# Mutating a minibinder against a blue copper protein

The target is a blue (type 1) copper domain-containing protein from Chloroflexota.

Target sequence: MLSGVPWLTGCGGAAEPIVEMGDGVQFDPLTLTVKVGATVTWQNTSTGMVHTATGDPAAVVDPANVRLPAGAAPWDSGPIRGGGSWSYRFDLPGEYRYCCVPHELAGMVATIVVEP

Starting binder sequence: WLRRLLRSGKSPEEKLRELLDRAEEYYERALEVAFSDRRRRVRYYRLMKRIKRAIKELKRRHPEVFRKFESRPIVRIYRNSPDF

Co-folded model of the target and the binder:
């Protein structure tokens, strides 16, 4: 199971898009740009925190923390425990604002820009 | 209680300590119910936002006192917010 070669995707080239969620309670990077059809992987690098990648206005306290392009379906990783990961393919271009449900108040919000 | 604490005669340091302790408590409780009780999660988040505003005001007025608490984990969490 361990995808032990994501780093081996090439030197300085088109590495798989990864967003880290660590003990700093932030998505890294805060803005990630990908092309339509790309799969983004969220990795929980924290020692014991639970994180989510949540693009669903119904799942959050403040709906301003989530914004989807017109026509996009909502998405939600659910709980990702430390050392876990979750992936999602973006088939509709636009700007996706999303947040971590357990850390919404902490301002754990980020953006995926999906280019045509 | 928040208004009562802020109007009390306690020192800024004591007020900050109590605010940070309470914020940490609500943060932990919000995490415990993050996926099981949306109504309670909303309530804890709103309480934490009110506490954040009070801490921010005390931080602005008494930055030397606030520095004593900079290592608290809850402070790092609030600093992720751009308005803190």
């Amino acid at each position: 199971m361990l995808s032990g070669v994501p780093w081996l995707t090439g030197c300085g080239g088109a590495a798989e898009p990864i967003v880290e969620m660590g003990d700093g309670v932030q998505f890294d990077p805060l803005t990630l740009t990908v092309k339509v059809g790309a799969t983004v992987t969220w990795q929980n690098t924290s020692t014991g925190m639970v994180h989510t990648a949540t693009g669903d206005p119904a799942a959050v306290v403040d709906p301003a923390n989530v914004r989807l392009p017109a026509g996009a379906a909502p998405w939600d990783s659910g709980p990702i425990r430390g050392g876990g990961s979750w992936s999602y393919r973006f088939d509709l271009p636009g700007e996706y604002r999303y947040c971590c449900v357990p850390h919404e108040l902490a301002g754990m919000v980020a953006t995926i820009v999906v280019e045509p | 209680w928040l208004r009562r604490l802020l109007r009390s005669g306690k020192s800024p340091e004591e007020k900050l300590r109590e605010l940070l302790d309470r914020a940490e408590e609500y943060y932990e409780r919000a995490l415990e119910v993050a996926f099981s009780d949306r109504r309670r999660r909303v309530r804890y988040y709103r309480l934490m936002k009110r506490i954040k505003r009070a801490i921010k005001e005390l931080k602005r007025r008494h930055p030397e006192v606030f520095r004593k608490f900079e290592s608290r984990p809850i402070v790092r969490i609030y600093r992720n917010s751009p308005d803190f």

All structures and binding outcomes here are a computer model's predictions, not measurements.

1. Leu31→Phe, in the binder's second helix, reduced predicted binding. The leucine had rested against target Pro102, and with phenylalanine the binder could not be placed reliably. The aromatic ring may have been too bulky for that spot, and the starting design remained the incumbent.

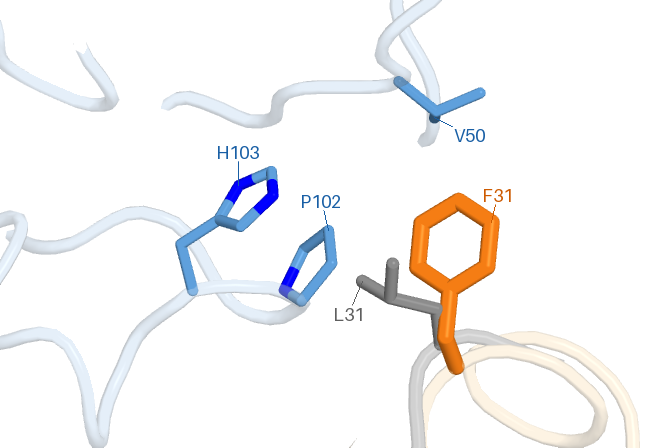
Leu31→Phe near target Val50, Pro102 and His103, with the old side chain gray, the new one orange and target residues blue. Dashes in these pictures mark polar contacts in a single prediction; the description keeps to bonds found in a majority of the models.

2. Leu31→Phe/Arg41→Ser also ranked worse. Arg41, in the binder's third helix, had hydrogen-bonded to the backbone of target Ala59, lain against Val101 and formed a salt bridge with Glu104. Serine lacks that reach and charge, but the complex was uncertain and Phe31 was unfavorable alone, so serine's share was unclear.

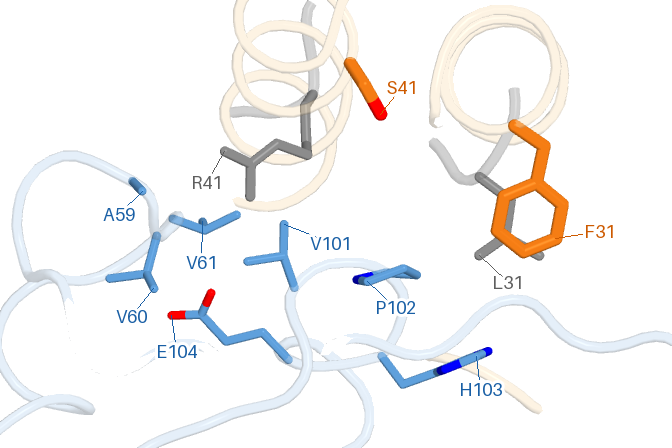
Leu31→Phe/Arg41→Ser with target Ala59, Val101, Pro102 and Glu104.

3. Arg41→Phe/Tyr78→Trp improved predicted binding and became the incumbent. Phe41 traded arginine's polar interactions for packing against target Val61 and Pro102, nonpolar partners that suit a phenyl ring. In a binder loop, Trp78 hydrogen-bonded to the backbone of target Leu105, where tyrosine had made no lasting contact. Either mutation, or both, could have supplied the gain.

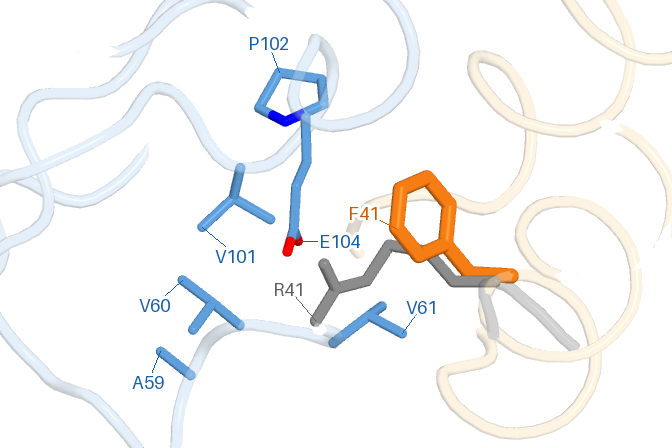
Arg41→Phe among target Ala59, Val61, Val101, Pro102 and Glu104.

4. Phe41→Ala/Trp78→Tyr brought a large predicted loss. It removed the ring lying against target Val61 and Pro102 along with the indole bonded to Leu105, and no dependable binding mode emerged. The starting design, which differed only by having Arg41, had fared better, suggesting that alanine was too small here.

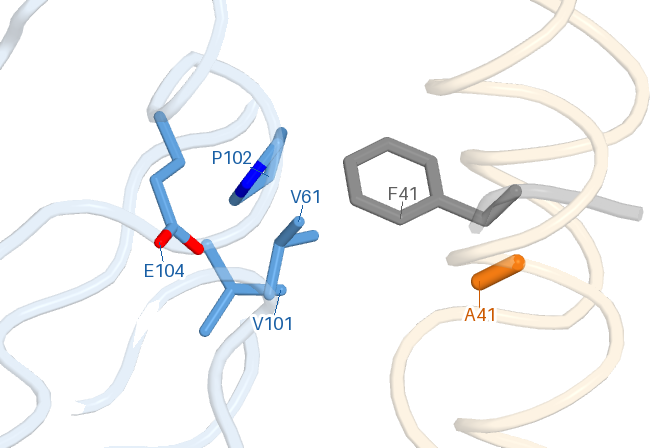
Phe41→Ala beside target Val61, Val101, Pro102 and Glu104.

5. Ser71→Asn left predicted binding essentially unchanged. Neither side chain engaged the target consistently from this binder loop, so a swap between small polar residues probably had little to disturb. It was not kept.

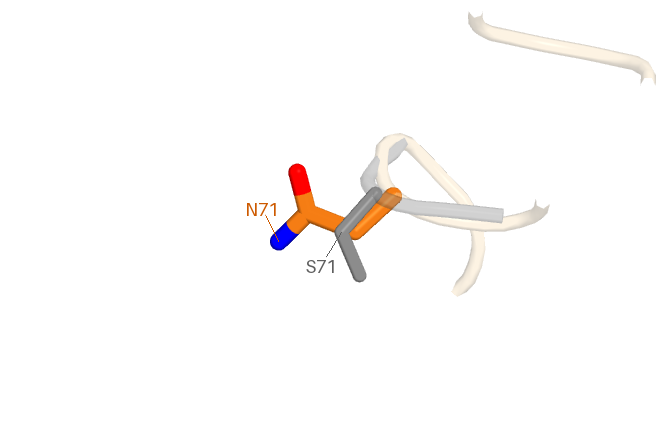
Ser71→Asn, with no target residue close enough to draw.

6. With Tyr45→His/Trp78→Phe, computed binding went down. Tyr45, in the binder's third helix, had spanned target Val61, Glu104 and Leu105; histidine lost Glu104 but added a hydrogen bond to the Leu105 backbone. Phe78, which has no side-chain donor, gave up tryptophan's bond and only grazed Leu105. Binder Phe41 picked up target Val101, but the new contacts apparently did not make up for what the larger rings had provided.

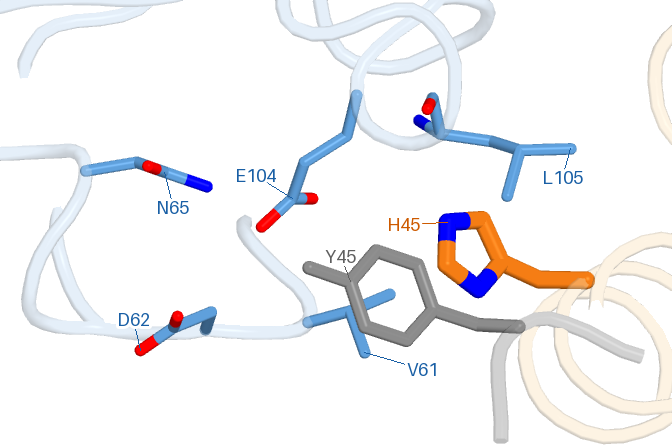
Tyr45→His with target Val61, Glu104 and Leu105.

7. Phe35→Pro was predicted to be very harmful. From the loop between the binder's second and third helices, Phe35 had covered target Val50, Thr52, Pro79 and Pro102. The variant had no convincing placement, probably because proline could not cover that largely nonpolar patch, and perhaps because it also distorted the loop.

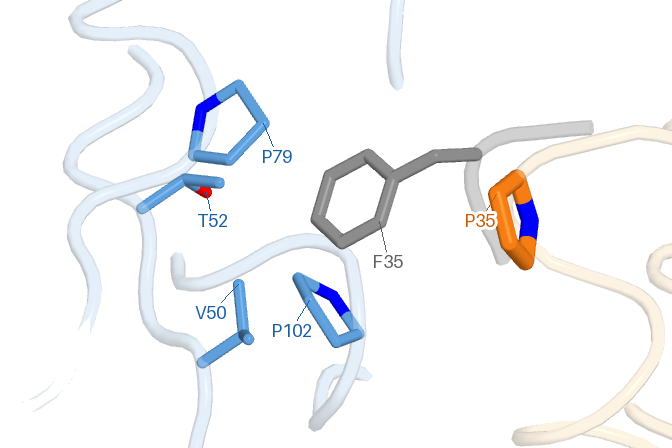
Phe35→Pro facing target Val50, Thr52, Pro79 and Pro102.

8. Phe41→Val/Trp78→Asn ranked far worse. The aromatic side chains that had met target Val61, Pro102 and the Leu105 backbone both became much shorter, and the binder's position was uncertain. Valine is hydrophobic but may have lacked the reach, and it is less suited to a helix, although its effect could not be separated from that of Asn78.

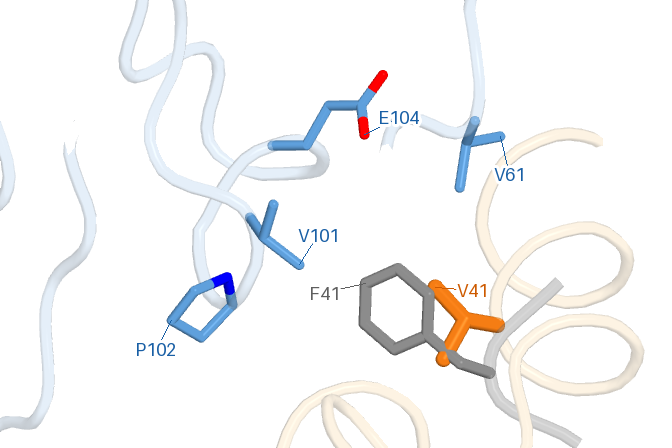
Phe41→Val near target Val61, Val101, Pro102 and Glu104.

9. Arg43→Glu was predicted to be harmless, but no help either. Although it lay in the binder's third helix, neither residue held a contact with the target, which likely explains why reversing the charge was tolerated. Binder Pro82 gained packing against target Val109 without evident benefit, and the incumbent stayed.

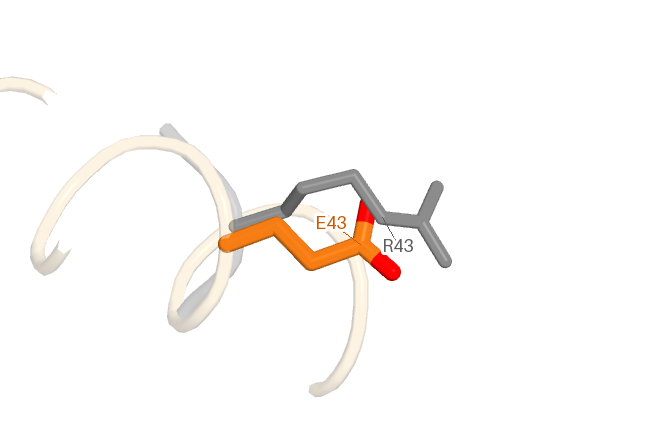
Arg43→Glu, with no target residue within drawing range.

10. Ser81→Tyr gave a predicted loss. This binder loop serine had only brushed target Ala106 and Gly107, whereas tyrosine hydrogen-bonded to the Val25 backbone and lay against Gln26, Gly107 and Met108. However, binder Ile77 lost its packing with target Ala106, and binder Trp78 its bond to target Leu105. Accommodating the ring seems to have cost more valuable contacts nearby.

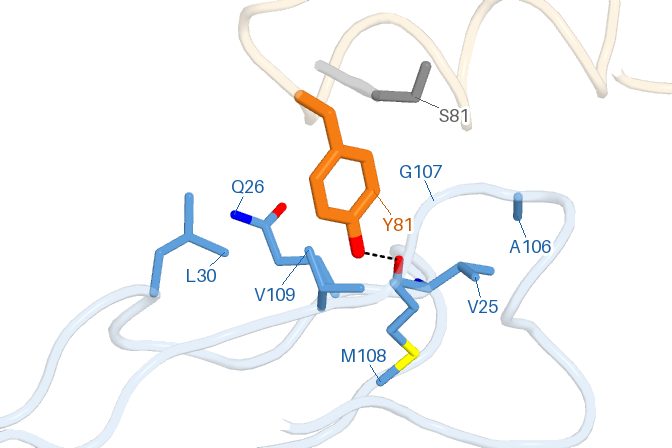
Ser81→Tyr among target Val25, Gln26, Ala106, Gly107 and Met108.

11. Phe41→Trp ranked about level with the incumbent and was not carried forward. The indole kept target Val61 but exchanged Pro102 for Glu104 and Leu105. The site appeared to have room for a larger aromatic, with the new packing worth roughly as much as the old.

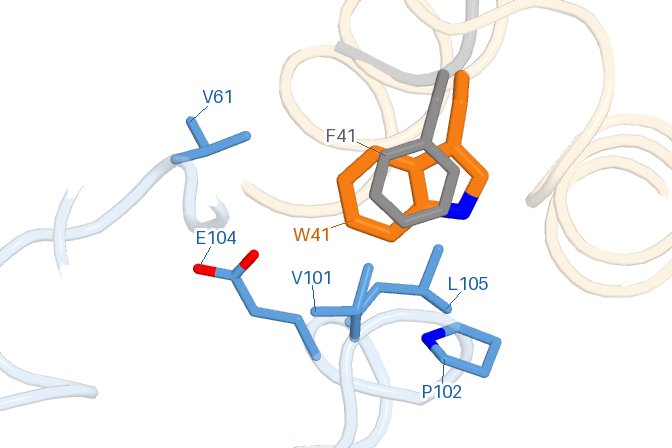
Phe41→Trp with target Val61, Pro102, Glu104 and Leu105.

12. Arg38→Met/Tyr44→Thr, both in the binder's third helix, sharply reduced predicted binding. Arg38 had donated hydrogen bonds to the backbone of target Ala59 and Val60, which methionine's side chain cannot do, while Tyr44 had only skimmed target Leu105. With no trustworthy model of this complex, the blame could not be assigned to either mutation.

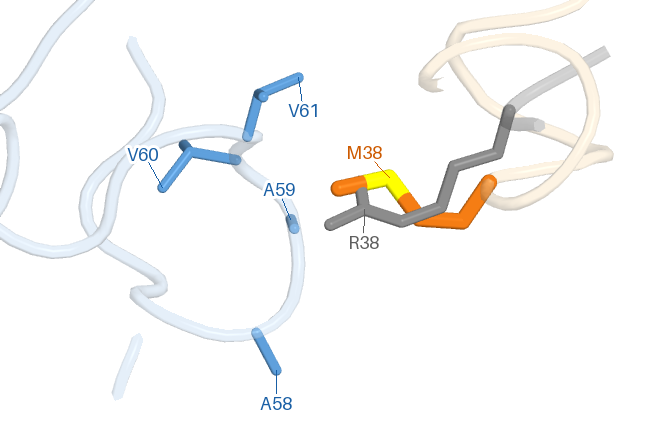
Arg38→Met alongside target Ala58, Ala59, Val60 and Val61.

13. With Lys49→Arg/Arg60→Asp, computed binding went up, making this the new incumbent. In the binder's third helix, Lys49 had scarcely reached target Asp62, whereas Arg49 settled against Leu105; binder position 60 had no persistent contact before or after. Binder Tyr27 recovered the hydrogen bond and packing with target His103 seen in the starting design, and Phe41 gained target Val101. Meanwhile, binder Ala34, Val42 and Met48 lost target Pro102, Val61 and Leu105, respectively. Arg49 offers the more direct explanation, but neither mutation was tested alone.

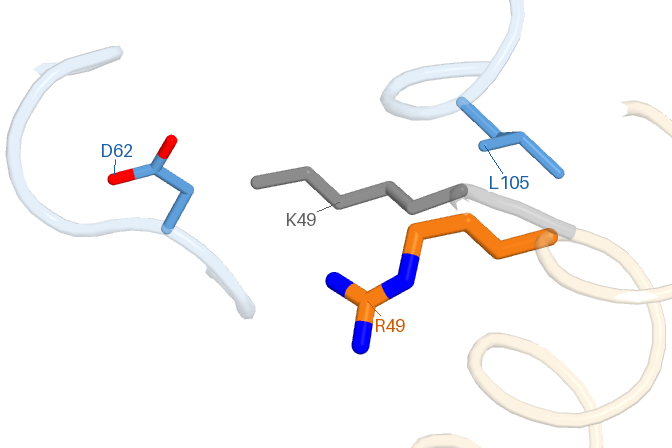
Lys49→Arg near target Asp62 and Leu105.

14. Met48→Lys/Arg49→Pro produced a severe predicted loss. Binder Arg49 had leaned on target Leu105, with Met48 just touching it, and the variant could not be docked with any certainty. Proline probably disrupted the third helix, and a lysine charge beside the target's leucine may have added to the cost.

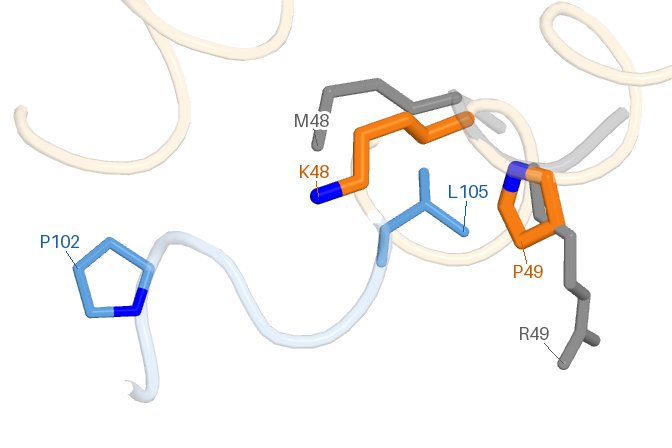
Met48→Lys/Arg49→Pro laid onto the earlier design's pose, with target Pro102 and Leu105.

15. Arg38→His greatly improved predicted binding and was carried forward. In the incumbent, arginine had hydrogen-bonded to the backbone of target Ala58, Ala59 and Val60. Histidine instead packed against Ala59 and Val60, and binder Val42 regained target Val61. A compact ring may have let the helix seat more snugly, outweighing hydrogen bonds for which water would also compete.

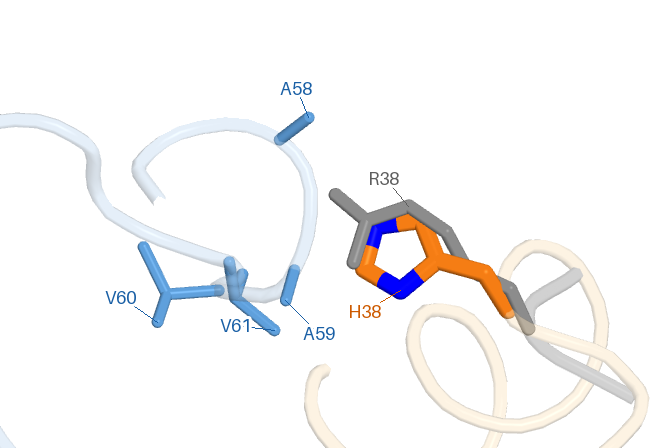
Arg38→His beside target Ala58, Ala59, Val60 and Val61.

16. His38→Phe/Ile77→Gln sent computed binding steeply down. Phe38 kept target Ala59 and Val60 and added Val61. In the binder's fifth helix, Gln77 rested on target Val25, replacing isoleucine's glancing contacts with Val25, Met49, His103 and Ala106. Binder Phe41 and Met48 even regained target Pro102 and Leu105, respectively, so the contacts do not explain the loss.

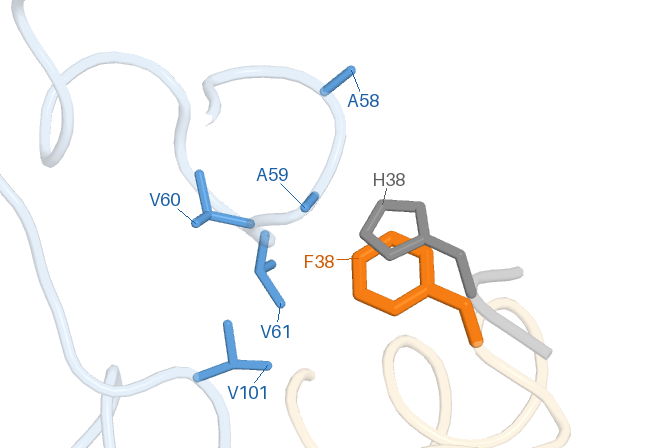
His38→Phe with target Ala59, Val60 and Val61.

17. Tyr27→Leu/Phe41→Tyr ranked far below the incumbent. In the binder's second helix, Leu27 forfeited tyrosine's hydrogen bond and packing with target His103 and hardly reached Pro102. Tyr41 preserved packing against target Val61 and Val101 and added a hydrogen bond to the Val101 backbone. Losing the His103 interaction seems the likelier cause, though a penalty from the new hydroxyl cannot be excluded.

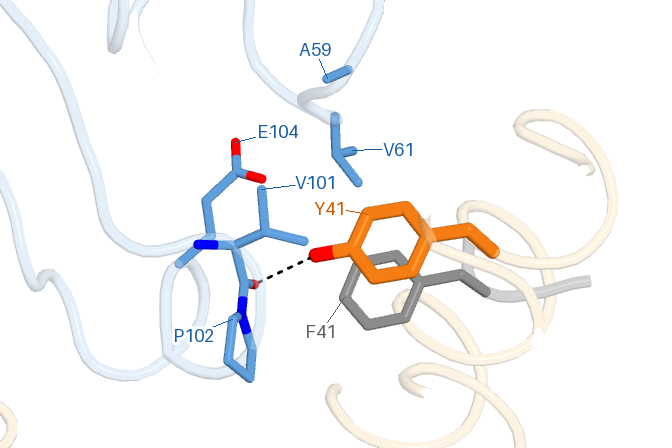
Phe41→Tyr near target Val61, Val101 and Pro102.

The best design was variant 15, carrying Arg38→His/Arg41→Phe/Lys49→Arg/Arg60→Asp/Tyr78→Trp. It ranked far better than the start, and its interface was predicted with confidence.

Final binder sequence: WLRRLLRSGKSPEEKLRELLDRAEEYYERALEVAFSDHRRFVRYYRLMRRIKRAIKELKDRHPEVFRKFESRPIVRIWRNSPDF

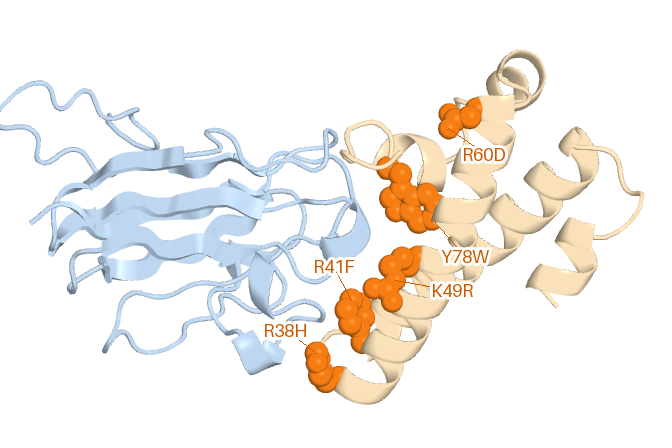
The whole final complex, with the target pale blue, the binder pale orange and side chains that differ from the start as orange spheres.

For this target, the predictions favor ring side chains fitted against largely nonpolar surface, supported by hydrogen bonds. On the binder's second helix and following loop, that means Tyr27 bonding to target His103, Leu31 against target Val50 and Pro102, and Phe35 across target Val50, Thr52, Pro79 and Pro102.

Along the third helix, they favor a compact histidine at 38 against target Ala59 and Val60, the only gain traced to a single mutation, and phenylalanine or tryptophan at 41 against target Val61. Binder Val42 and Tyr45 also met Val61, while Tyr45 and the long side chains of Arg49 and Lys52 gathered around target Leu105. In the binder's terminal loop, the bulky Trp78 ended up packed against target Leu105 and Ala106, and the small polar Asn80 and Ser81 hydrogen-bonded to the target backbone at Gly24 and Ala106, respectively.

The predictions argue against bulky aromatics at binder positions 31 and 81 and proline at 35. On evidence from paired mutations only, they also discourage small residues at 41, proline at 49, and replacing Tyr27, Tyr45 or Trp78. Single swaps away from the interface made little difference, and added contacts did not guarantee a predicted gain.